# Antibody Fv variants against a Larkinella DUF4251 domain-containing protein

Target sequence: MTRFYHLALLLLLLTSPVVAQRITMRELIDMTRLKTAQVDSCLFQKGFVFKNRSESVANPASIYEFQPFPFLGDLTHTTTLIQYIGNDQLGLLNFQQPSKTRQSALRNELIAMGFKPAETVAGSEFTERQIYYKAKIVVSFKPADSGNGIAGHYTGYSISIHHQRQM

Starting Fv, with each chain numbered sequentially: VH: EVQLVESGGGLVKPGGSLRLSCAASGYTLSNYVMHWVRQAPGKGLEWIGYIKFSDGETHYNEKFKTRFTISVDKAKNSAYLQMNSLRAEDTAVYYCTRSLEPLPIFDYWGQGTLVTVSS VL: DIQMTQSPSSLSASVGDRVTITCRASEDIDFYLAWYQQKPGKVPKLLIYDFFQLETGVPSRFSGTGSGTDYTLTISSLQPEDVATYFCQQHYDYPWTFGQGTKLEIK

Predicted complex (target, then binder):
């Protein structure tokens, strides 16, 4: 009896997919104020790992990419968080993922936090940009193209969060 | 359909005054900021200043602050640029352009109106 | 004032070429830079804004890179409809300022 429980528990751990935990809208916004090491720590608790530091032609240190922990399948390539580092540590955070339902849920969370639309929002398909703001925090919901030119490659959904400098 | 239509350009003598108008339609104006930008012949663009439709708040490029005034008439959905003490170097095409209140980027531009300052 | 200097002032290229246009700020502008396209006889059109975000409806052959004072607009494969003047604009600090423009022509 005890021996079968331990084996069954071990088999459940071995067969369970490693899935990135749901990141809330509040957590995304809070991370815009964090240094990369703190973002990495928060995301690690959510099942994300640092994947890449992308270099620009002019500055090699500005862009950090995080993806869900690798497992079998394509899910890790369709969910990405990218941090752009600004001088004031108030850079841009971009979160891409494949689910329209999740995109709608994150927008609803944002609205519940008191964010207002910057322009009249049309429809729930996210085919056009939808910009929300509160104080100096600007949040954009946009379509994303995760593939390029390969037959039927998917587009996803993007959220960009940054801080207004002036105005 | 978003539309910005400038008017009021023309020929004026140095030292004169001119008032430009920008009629806006096709969107909810209270969420936007109206800017004036000019382009002299053969020159780059120059930002003049803005006014918020929501509360009338203005901000000016210091270069123009003493001679140019931006105002709004909410009832007419219009913004205005009052230009005084005009000089030859003020000859330019004047554009109105809008930005979102949280993003000072110009996503829609009017066609422009030509102001010529000449004796 | 933050001065924006573009280079080159004009450029000729063939359809399919990779085109780059640079914009240099006199001070660090921390990614607060927009790129505009102005076709002959038309009003300016926003292409790219803060942190290299592509405006909705802009083809993916347009991209931005850079940091600090040096920024680049790239067209990965030039198309005939890309004949235009391109200019940058910073909004890091008042007054907001524009580059002088780069005129792009097809050979």
């Amino acid at each position: 009896m005890t021996r079968f429980y331990h084996l069954a528990l071990l088999l459940l751990l071995l067969t369970s997919p490693v899935v990135a935990q749901r990141i809330t809208m509040r957590e995304l916004i809070d991370m815009t104020r964090l240094k990369t090491a703190q973002v990495d720590s928060c995301l690690f608790q959510k099942g994300f790992v640092f994947k890449n530091r992308s270099e620009s032609v002019a500055n090699p240190a500005s862009i950090y990419e995080f993806q869900p922990f690798p497992f079998l399948g394509d899910l890790t390539h369709t969910t990405t968080l990218i941090q752009y580092i600004g001088n004031d540590q108030l850079g841009l955070l971009n979160f891409q993922q494949p689910s329209k339902t999740r995109q709608s849920a994150l927008r609803n969370e944002l609205i519940a936090m008191g964010f207002k639309p910057a322009e009249t929002v049309a429809g729930s398909e996210f085919t056009e940009r939808q910009i929300y703001y509160k104080a100096k925090i600007v949040v954009s919901f946009k379509p994303a193209d995760s593939g390029n030119g390969i037959a039927g490659h998917y587009t996803g959904y993007s959220i960009s969060i940054h801080h207004q400098r002036q105005m | 359909e978003v539309q910005l239509v400038e008017s009021g350009g023309g020929l004026v003598k140095p030292g004169g005054s001119l008032r430009l108008s920008c009629a806006a339609s096709g969107y909810t104006l209270s969420n936007y900021v109206m800017h004036w930008v000019r382009q002299a012949p053969g020159k780059g663009l120059e930002w003049i200043g803005y006014i918020k439709f929501s509360d009338g708040e203005t901000h000016y490029n210091e270069k123009f602050k003493t001679r140019f005034t931006i105002s709004v008439d909410k009832a007419k959905n219009s913004a205005y640029l009052q230009m005084n003490s005009l000089r030859a170097e003020d000859t330019a095409v004047y554009y109105c352009t809008r930005s979102l209140e949280p993003l000072p980027i110009f996503d829609y531009w009017g066609q422009g109106t030509l102001v010529t300052v000449s004796s | 004032d933050i001065q924006m200097t573009q280079s080159p002032s004009s450029l000729s290229a063939s359809v399919g070429d990779r085109v780059t246009i640079t914009c240099r700020a006199s001070e660090d502008i921390d990614f607060y830079l927009a790129w505009y396209q102005q076709k002959p006889g038309k009003v300016p059109k926003l292409l790219i804004y803060d942190f290299f975000q592509l405006e909705t409806g802009v083809p993916s052959r347009f991209s931005g890179t850079g940091s600090g004072t040096d920024y680049t607009l790239t067209i990965s494969s030039l198309q005939p409809e890309d004949v235009a003047t391109y200019f940058c604009q910073q909004h890091y600090d008042y007054p907001w300022t524009f580059g002088q423009g780069t005129k792009l022509e097809i050979k």

All structures and outcomes here were predicted by computation, and none was measured experimentally.

## Heavy p.Val33Ile, light p.Tyr32Phe/p.Phe51Tyr

The starting design was the first template. Its heavy Val33 packed on target Met167, light Tyr32 on target Arg165, and light Phe51 on target Tyr84, Gly91 and Leu92. Tyr32 also hydrogen-bonded to the backbone of target His163. The variant ranked far worse. No reliable pose emerged, and no single change could be blamed.

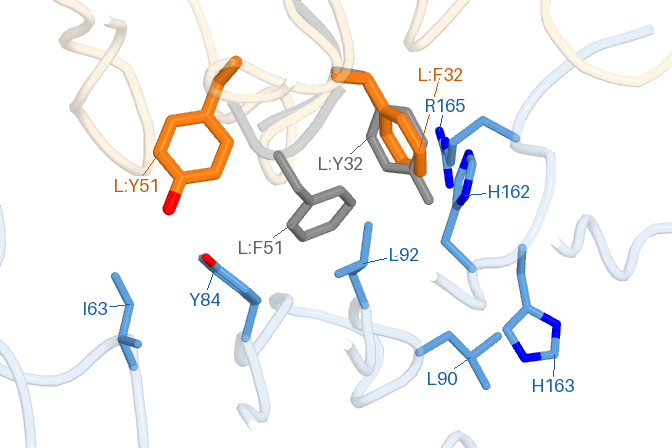
Light p.Tyr32Phe/p.Phe51Tyr laid onto the template's pose near target Tyr84, Leu92, His163 and Arg165, with old side chains gray, new ones orange and target residues blue. Only one of the repeated predictions is pictured each time, with dashes for its possible hydrogen bonds; only those that persist from model to model count as bonds in the text.

## Heavy p.Leu100Asp

Heavy Leu100, in CDR-H3, rested against target Ala118, Glu119 and Ile131. With aspartate, the modelled interface deteriorated sharply. The pose became uncertain, probably because a carboxylate was ill suited to a partly nonpolar site beside acidic Glu119.

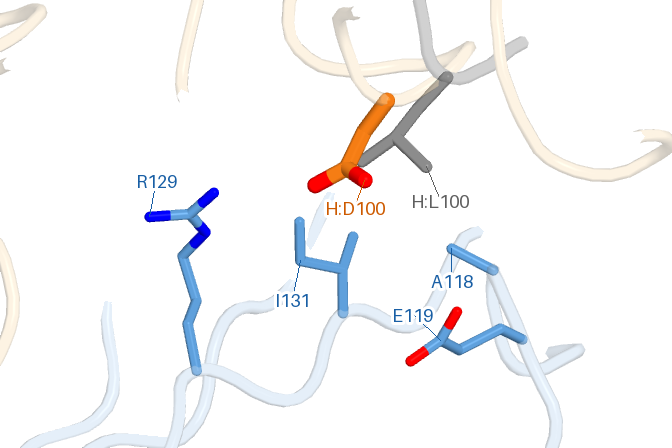
Heavy p.Leu100Asp with target Ala118, Glu119, Arg129 and Ile131.

## Light p.Tyr49Ile

Light Tyr49, a framework residue, only grazed target Ser140 and Lys142. This variant ranked worse. Isoleucine just reached target Arg129, while heavy Leu100 and Pro102 lost some packing despite new hydrogen bonds from heavy Asn31. The tyrosine ring may have helped position CDR-H3.

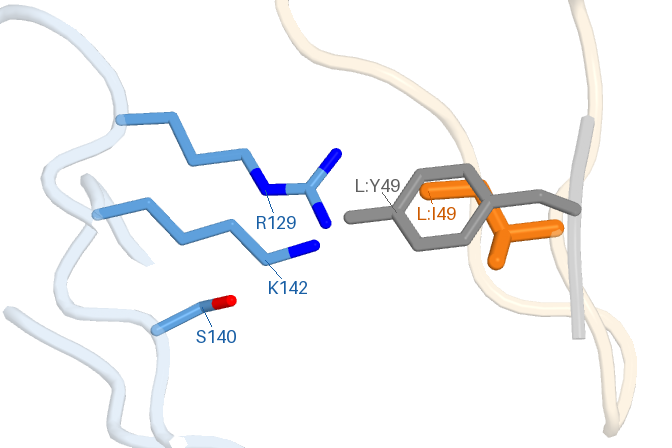
Light p.Tyr49Ile with target Arg129, Ser140 and Lys142.

## Light p.Phe51Tyr

Light Phe51, in CDR-L2, covered target Tyr84, Gly91 and Leu92. Adding a hydroxyl made the modelled interface deteriorate. Tyrosine kept only the Tyr84 contact, suggesting that this nonpolar patch accommodated a polar tip poorly.

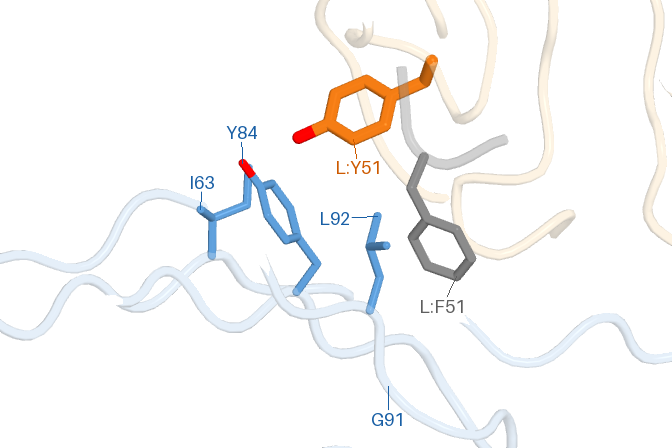
Light p.Phe51Tyr with target Tyr84, Gly91 and Leu92.

## Heavy p.Val33Phe, light p.Phe51Val/p.Thr56Leu

Heavy Val33 met target Met167, light Phe51 lay on the target's Tyr84 patch, and light Thr56 brushed target Thr127, Glu128 and Arg129. The ranking held about level. Neither Phe33 nor Val51 made lasting contact, but Leu56 packed on target Glu128, Arg129 and Pro143, and light Phe31 reached target Tyr84 and Ile85. Gains may have offset losses.

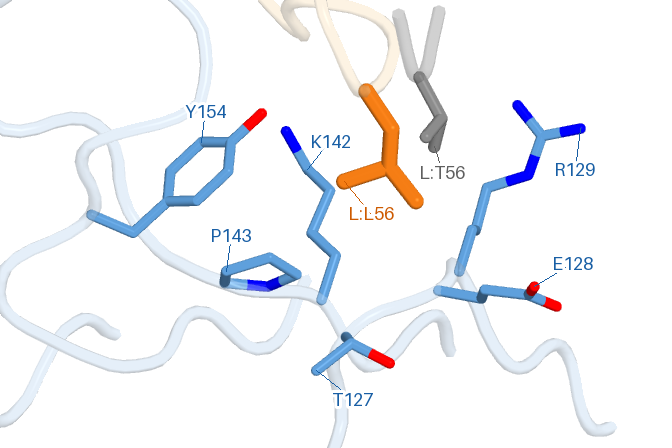
Light p.Thr56Leu with target Glu128, Arg129 and Pro143.

## Heavy p.Asn31Phe/p.Leu100Asn, light p.Asp93Asn

Heavy Asn31 skimmed target Ala118 and Glu119, where heavy Leu100 packed, and light Asp93 hydrogen-bonded to target Gln166. The modelled interface was essentially unchanged in rank. Heavy Phe31 packed on Ala118 and Glu119, perhaps compensating for the looser Asn100, while Asn93 bonded to target Arg165. Neutral asparagine's tolerance in this combination pointed to charge as the earlier problem with Asp100.

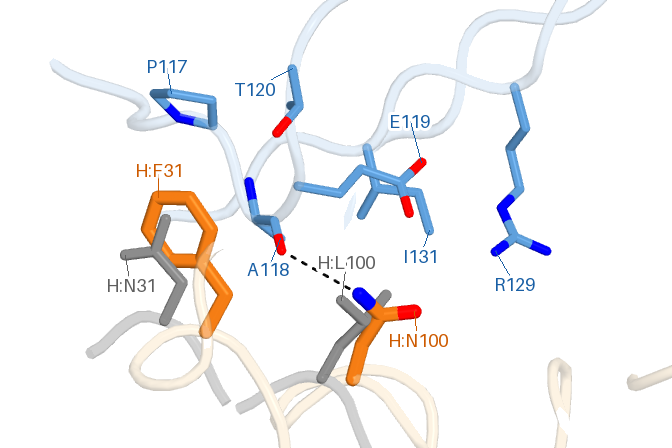
Heavy p.Asn31Phe/p.Leu100Asn with target Ala118, Glu119 and Ile131.

## Heavy p.Asn31Glu

Heavy Asn31, in CDR-H1, had only a marginal hold on target Ala118 and Glu119. Glutamate ranked about the same. It packed on target Glu119 and Thr120 and hydrogen-bonded to Thr120's side chain and backbone. The cost of taking those groups out of water may have cancelled the benefit.

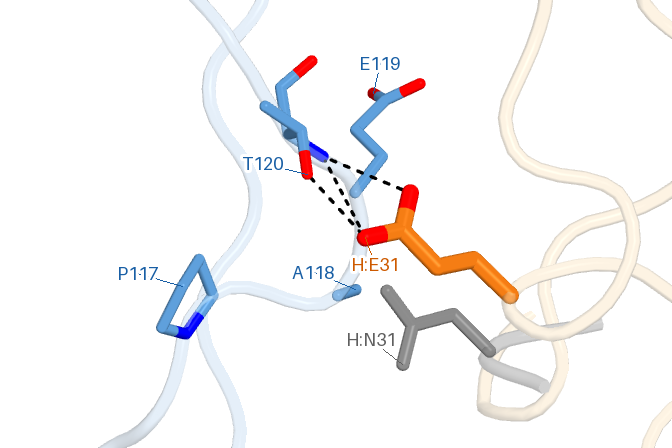
Heavy p.Asn31Glu with target Ala118, Glu119 and Thr120.

## Heavy p.Thr28Ile, light p.Tyr32Val/p.Phe51Leu

Heavy Thr28 grazed target Thr120, light Tyr32 engaged target His163 and Arg165, and light Phe51 sat on the target's Tyr84 patch. No clear difference in rank followed. Ile28 remained peripheral, Val32 lost the hydrogen bond, and Leu51 retained target Tyr84 and Leu92. Neither original ring appeared indispensable, possibly because light Phe31 also packed on Tyr84.

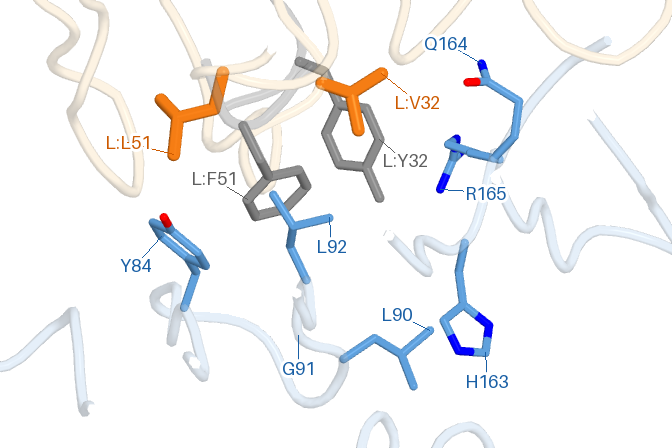
Light p.Tyr32Val/p.Phe51Leu with target Tyr84, Leu92, His163 and Arg165.

## Heavy p.Leu100Phe, light p.Phe51Gly/p.Tyr92Pro

Heavy Leu100 contacted target Ala118, Glu119 and Ile131, and light Phe51 the target's Tyr84 patch. Light Tyr92 packed on target Arg165 and bonded through its backbone to Arg165 and Gln166. The modelled interface deteriorated severely. No dependable pose remained. Crowding by Phe100, the missing side chain at Gly51 and proline's constrained backbone could each have contributed.

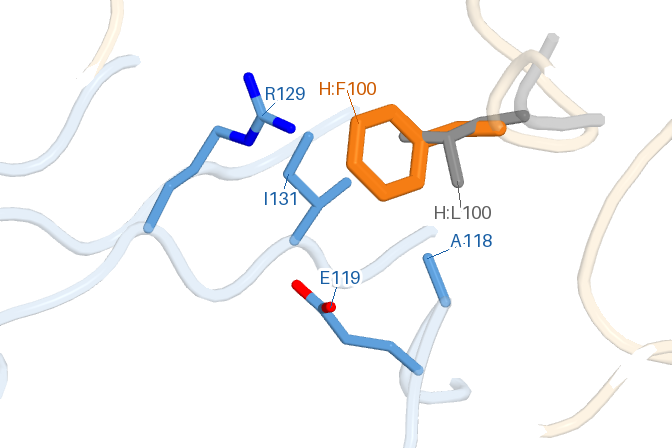
Heavy p.Leu100Phe with target Ala118, Glu119, Arg129 and Ile131.

## Heavy p.Pro102Gly

Heavy Pro102, in CDR-H3, pressed against target Ala118 and Tyr133. Glycine ranked much worse. The Fv could not be placed with confidence, plausibly because the change removed nonpolar packing and loosened the loop.

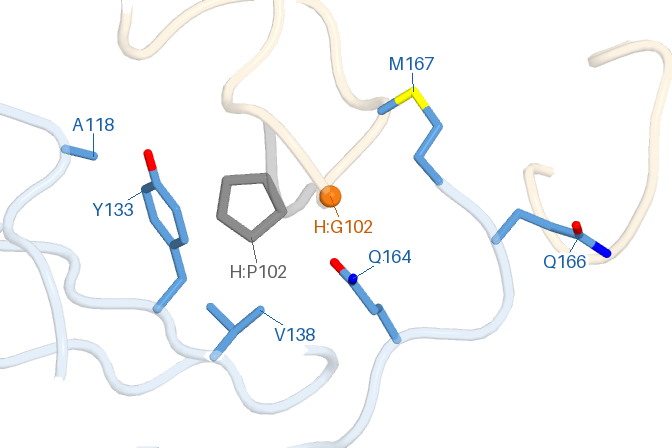
Heavy p.Pro102Gly with target Ala118, Tyr133 and Val138.

## Light p.Glu55Arg

Light Glu55, in CDR-L2, packed on target Arg129 and formed a salt bridge with it. On reversing the charge, the modelled interface deteriorated. Arg55 scarcely reached Arg129, and heavy Asp107 lost its own bridge to that residue. Repulsion between the arginines probably disturbed the whole charged cluster.

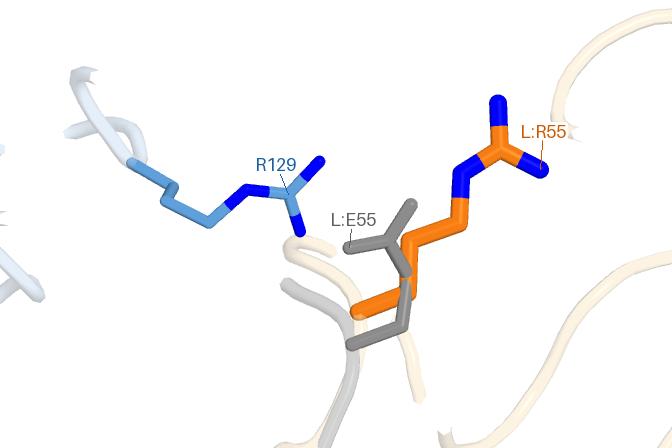
Light p.Glu55Arg with target Arg129.

## Heavy p.Leu100Gln/p.Pro102Val, light p.Tyr92Arg

Heavy Leu100 and Pro102 shared target Ala118 and reached target Ile131 and Tyr133, respectively, while light Tyr92 lay against target Arg165. The variant ranked on a par with the template. Gln100 made only slight contact, Val102 packed on target Tyr133, Val138 and Gln164, and Arg92 stayed against Arg165 despite their like charges. Valine seemed to supply the nonpolar bulk that glycine had lacked.

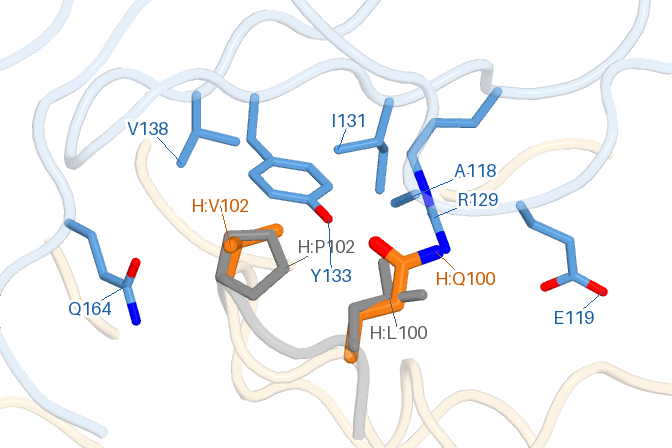
Heavy p.Leu100Gln/p.Pro102Val with target Ala118, Ile131, Tyr133 and Val138.

## Heavy p.Tyr50Trp

Heavy Tyr50, in CDR-H2, packed on Met167, the target's last residue. The ranking barely moved. Tryptophan kept that contact, and its larger ring apparently found little more to cover.

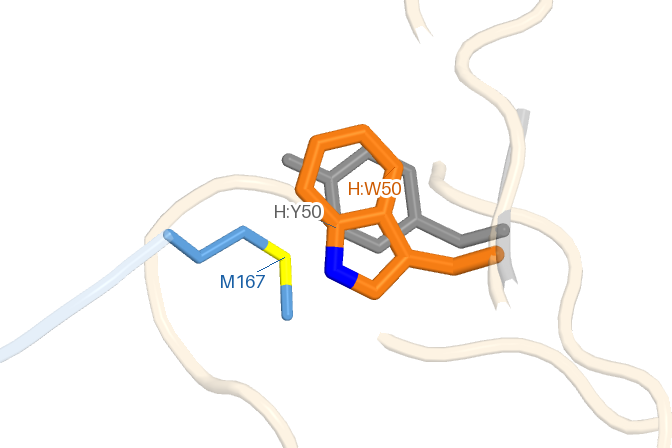
Heavy p.Tyr50Trp with target Met167.

## Heavy p.Leu103Ile

Heavy Leu103, in CDR-H3, leaned on target Val138. The modelled interface neither improved nor deteriorated appreciably. Isoleucine packed on target Ile131 as well as Val138, while light Gln53 lost its contact with target Leu92. Either branched hydrophobic side chain seemed adequate.

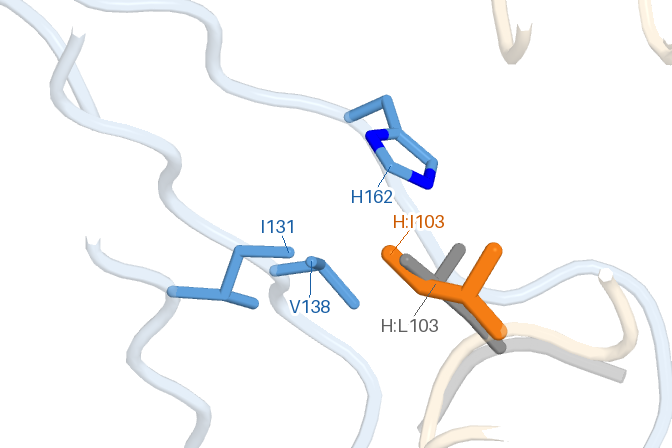
Heavy p.Leu103Ile with target Ile131, Val138 and His162.

## Light p.Tyr32Arg

Light Tyr32, in CDR-L1, packed on target Arg165 and hydrogen-bonded to the target's His163 backbone. Arginine ranked better, and this variant became the template. Arg32 bonded instead to the backbone of target Leu90. Heavy Thr28, heavy Asn31 and light Tyr49 gained hydrogen bonds, though CDR-H3 lost some packing. The long, flexible donor may have let the Fv settle more favorably.

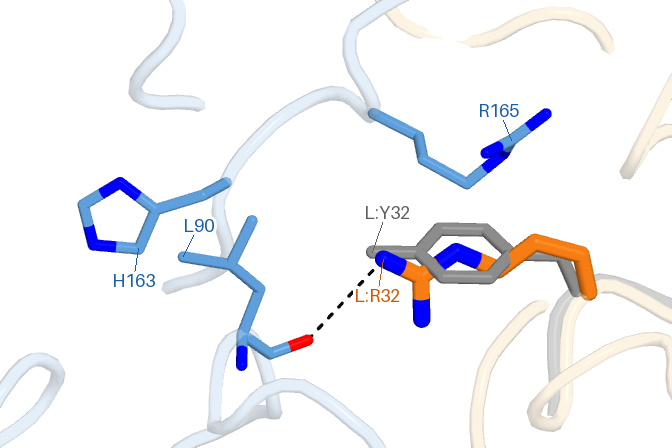
Light p.Tyr32Arg with target Leu90, His163 and Arg165.

## Heavy p.Asn31Phe, light p.Asp30Tyr/p.His91Ser

In the new template, heavy Asn31 packed on target Ala118 and bonded to its backbone. Light Asp30 packed on target Gly86 and Asn87 and bonded to the Asn87 backbone, but lay near acidic target Asp88. Light His91 had no stable target contact. The modelled interface improved greatly, and all three changes joined Arg32 in the template.

The pose shifted. Heavy Phe31 packed on target Ala118, Glu119 and Thr120, Tyr30 covered target Gly86 and Gln89, and the Ser91 backbone bonded to target Gln164. Heavy Leu100 and Pro102 regained packing. Broader aromatic contact, relief of repulsion and a smaller residue in CDR-L3 may all have helped, but their contributions could not be separated.

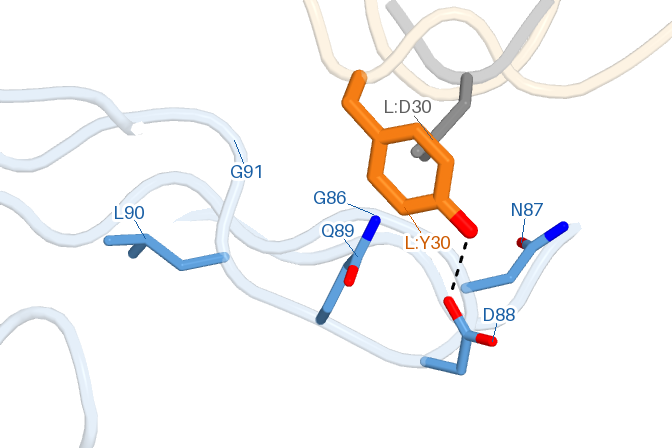
Light p.Asp30Tyr with target Gly86, Asn87, Asp88 and Gln89.

## Heavy p.Leu103Gly

Heavy Leu103 now only brushed target Ile131, His162 and Gln164. The glycine variant ranked far worse and was not kept. Its pose was unreliable, which such faint contacts did not explain. Since isoleucine had been tolerated earlier, a bulky side chain may have been needed to shape CDR-H3.

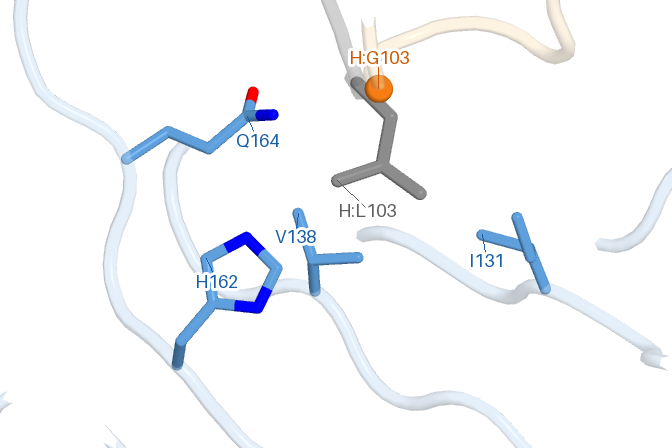
Heavy p.Leu103Gly with target Ile131, Val138, His162 and Gln164.

## The final template

The best design carried heavy p.Asn31Phe and light p.Asp30Tyr/p.Tyr32Arg/p.His91Ser. It ranked far better than the start and had a confidently predicted interface.

Final sequence: VH: EVQLVESGGGLVKPGGSLRLSCAASGYTLSFYVMHWVRQAPGKGLEWIGYIKFSDGETHYNEKFKTRFTISVDKAKNSAYLQMNSLRAEDTAVYYCTRSLEPLPIFDYWGQGTLVTVSS VL: DIQMTQSPSSLSASVGDRVTITCRASEDIYFRLAWYQQKPGKVPKLLIYDFFQLETGVPSRFSGTGSGTDYTLTISSLQPEDVATYFCQQSYDYPWTFGQGTKLEIK

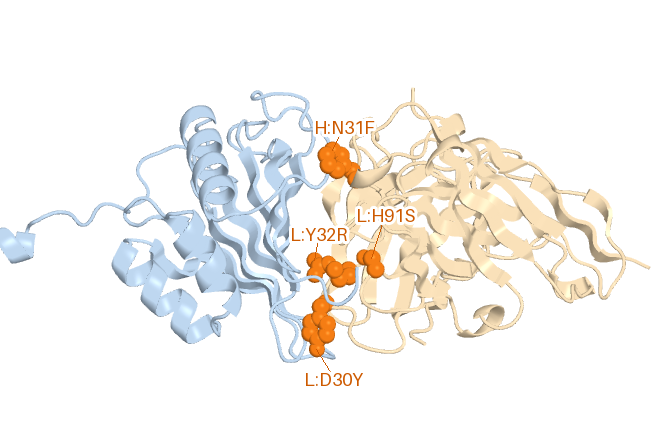
The final complex, with the target pale blue, the binder pale orange and the side chains that differed from the start as orange spheres.

## What the predictions favored against this target

On the heavy chain, the predictions favored nonpolar cover for target Ala118 to Thr120 and Tyr133, provided by Phe31, Leu100 and Pro102. Neutral amides at 100 and valine at 102 were tolerated in combinations, and position 103 accepted leucine or isoleucine. Target Arg129 was best met by acids, with light Glu55 and heavy Asp107 forming salt bridges.

On the light chain, aromatic Tyr30, Phe31 and Phe51 covered the target's Tyr84 to Leu92 stretch. Arg32, the only change to improve the ranking alone, finally donated a hydrogen bond to the target's Gly91 backbone and packed on target His162. Light Ser91 to Tyr94 and Trp96 held the target's tail, Gln164 to Met167, through backbone bonds, aromatic packing and a salt bridge from Asp93 to Arg165.

The predictions disfavored aspartate at heavy 100, glycine at heavy 102 or 103, isoleucine at light 49, tyrosine at light 51 and arginine at light 55. Extra contacts alone often left the ranking level, so the modelled preference was for matched charges and a well-supported CDR-H3, with aromatic cover on both sides.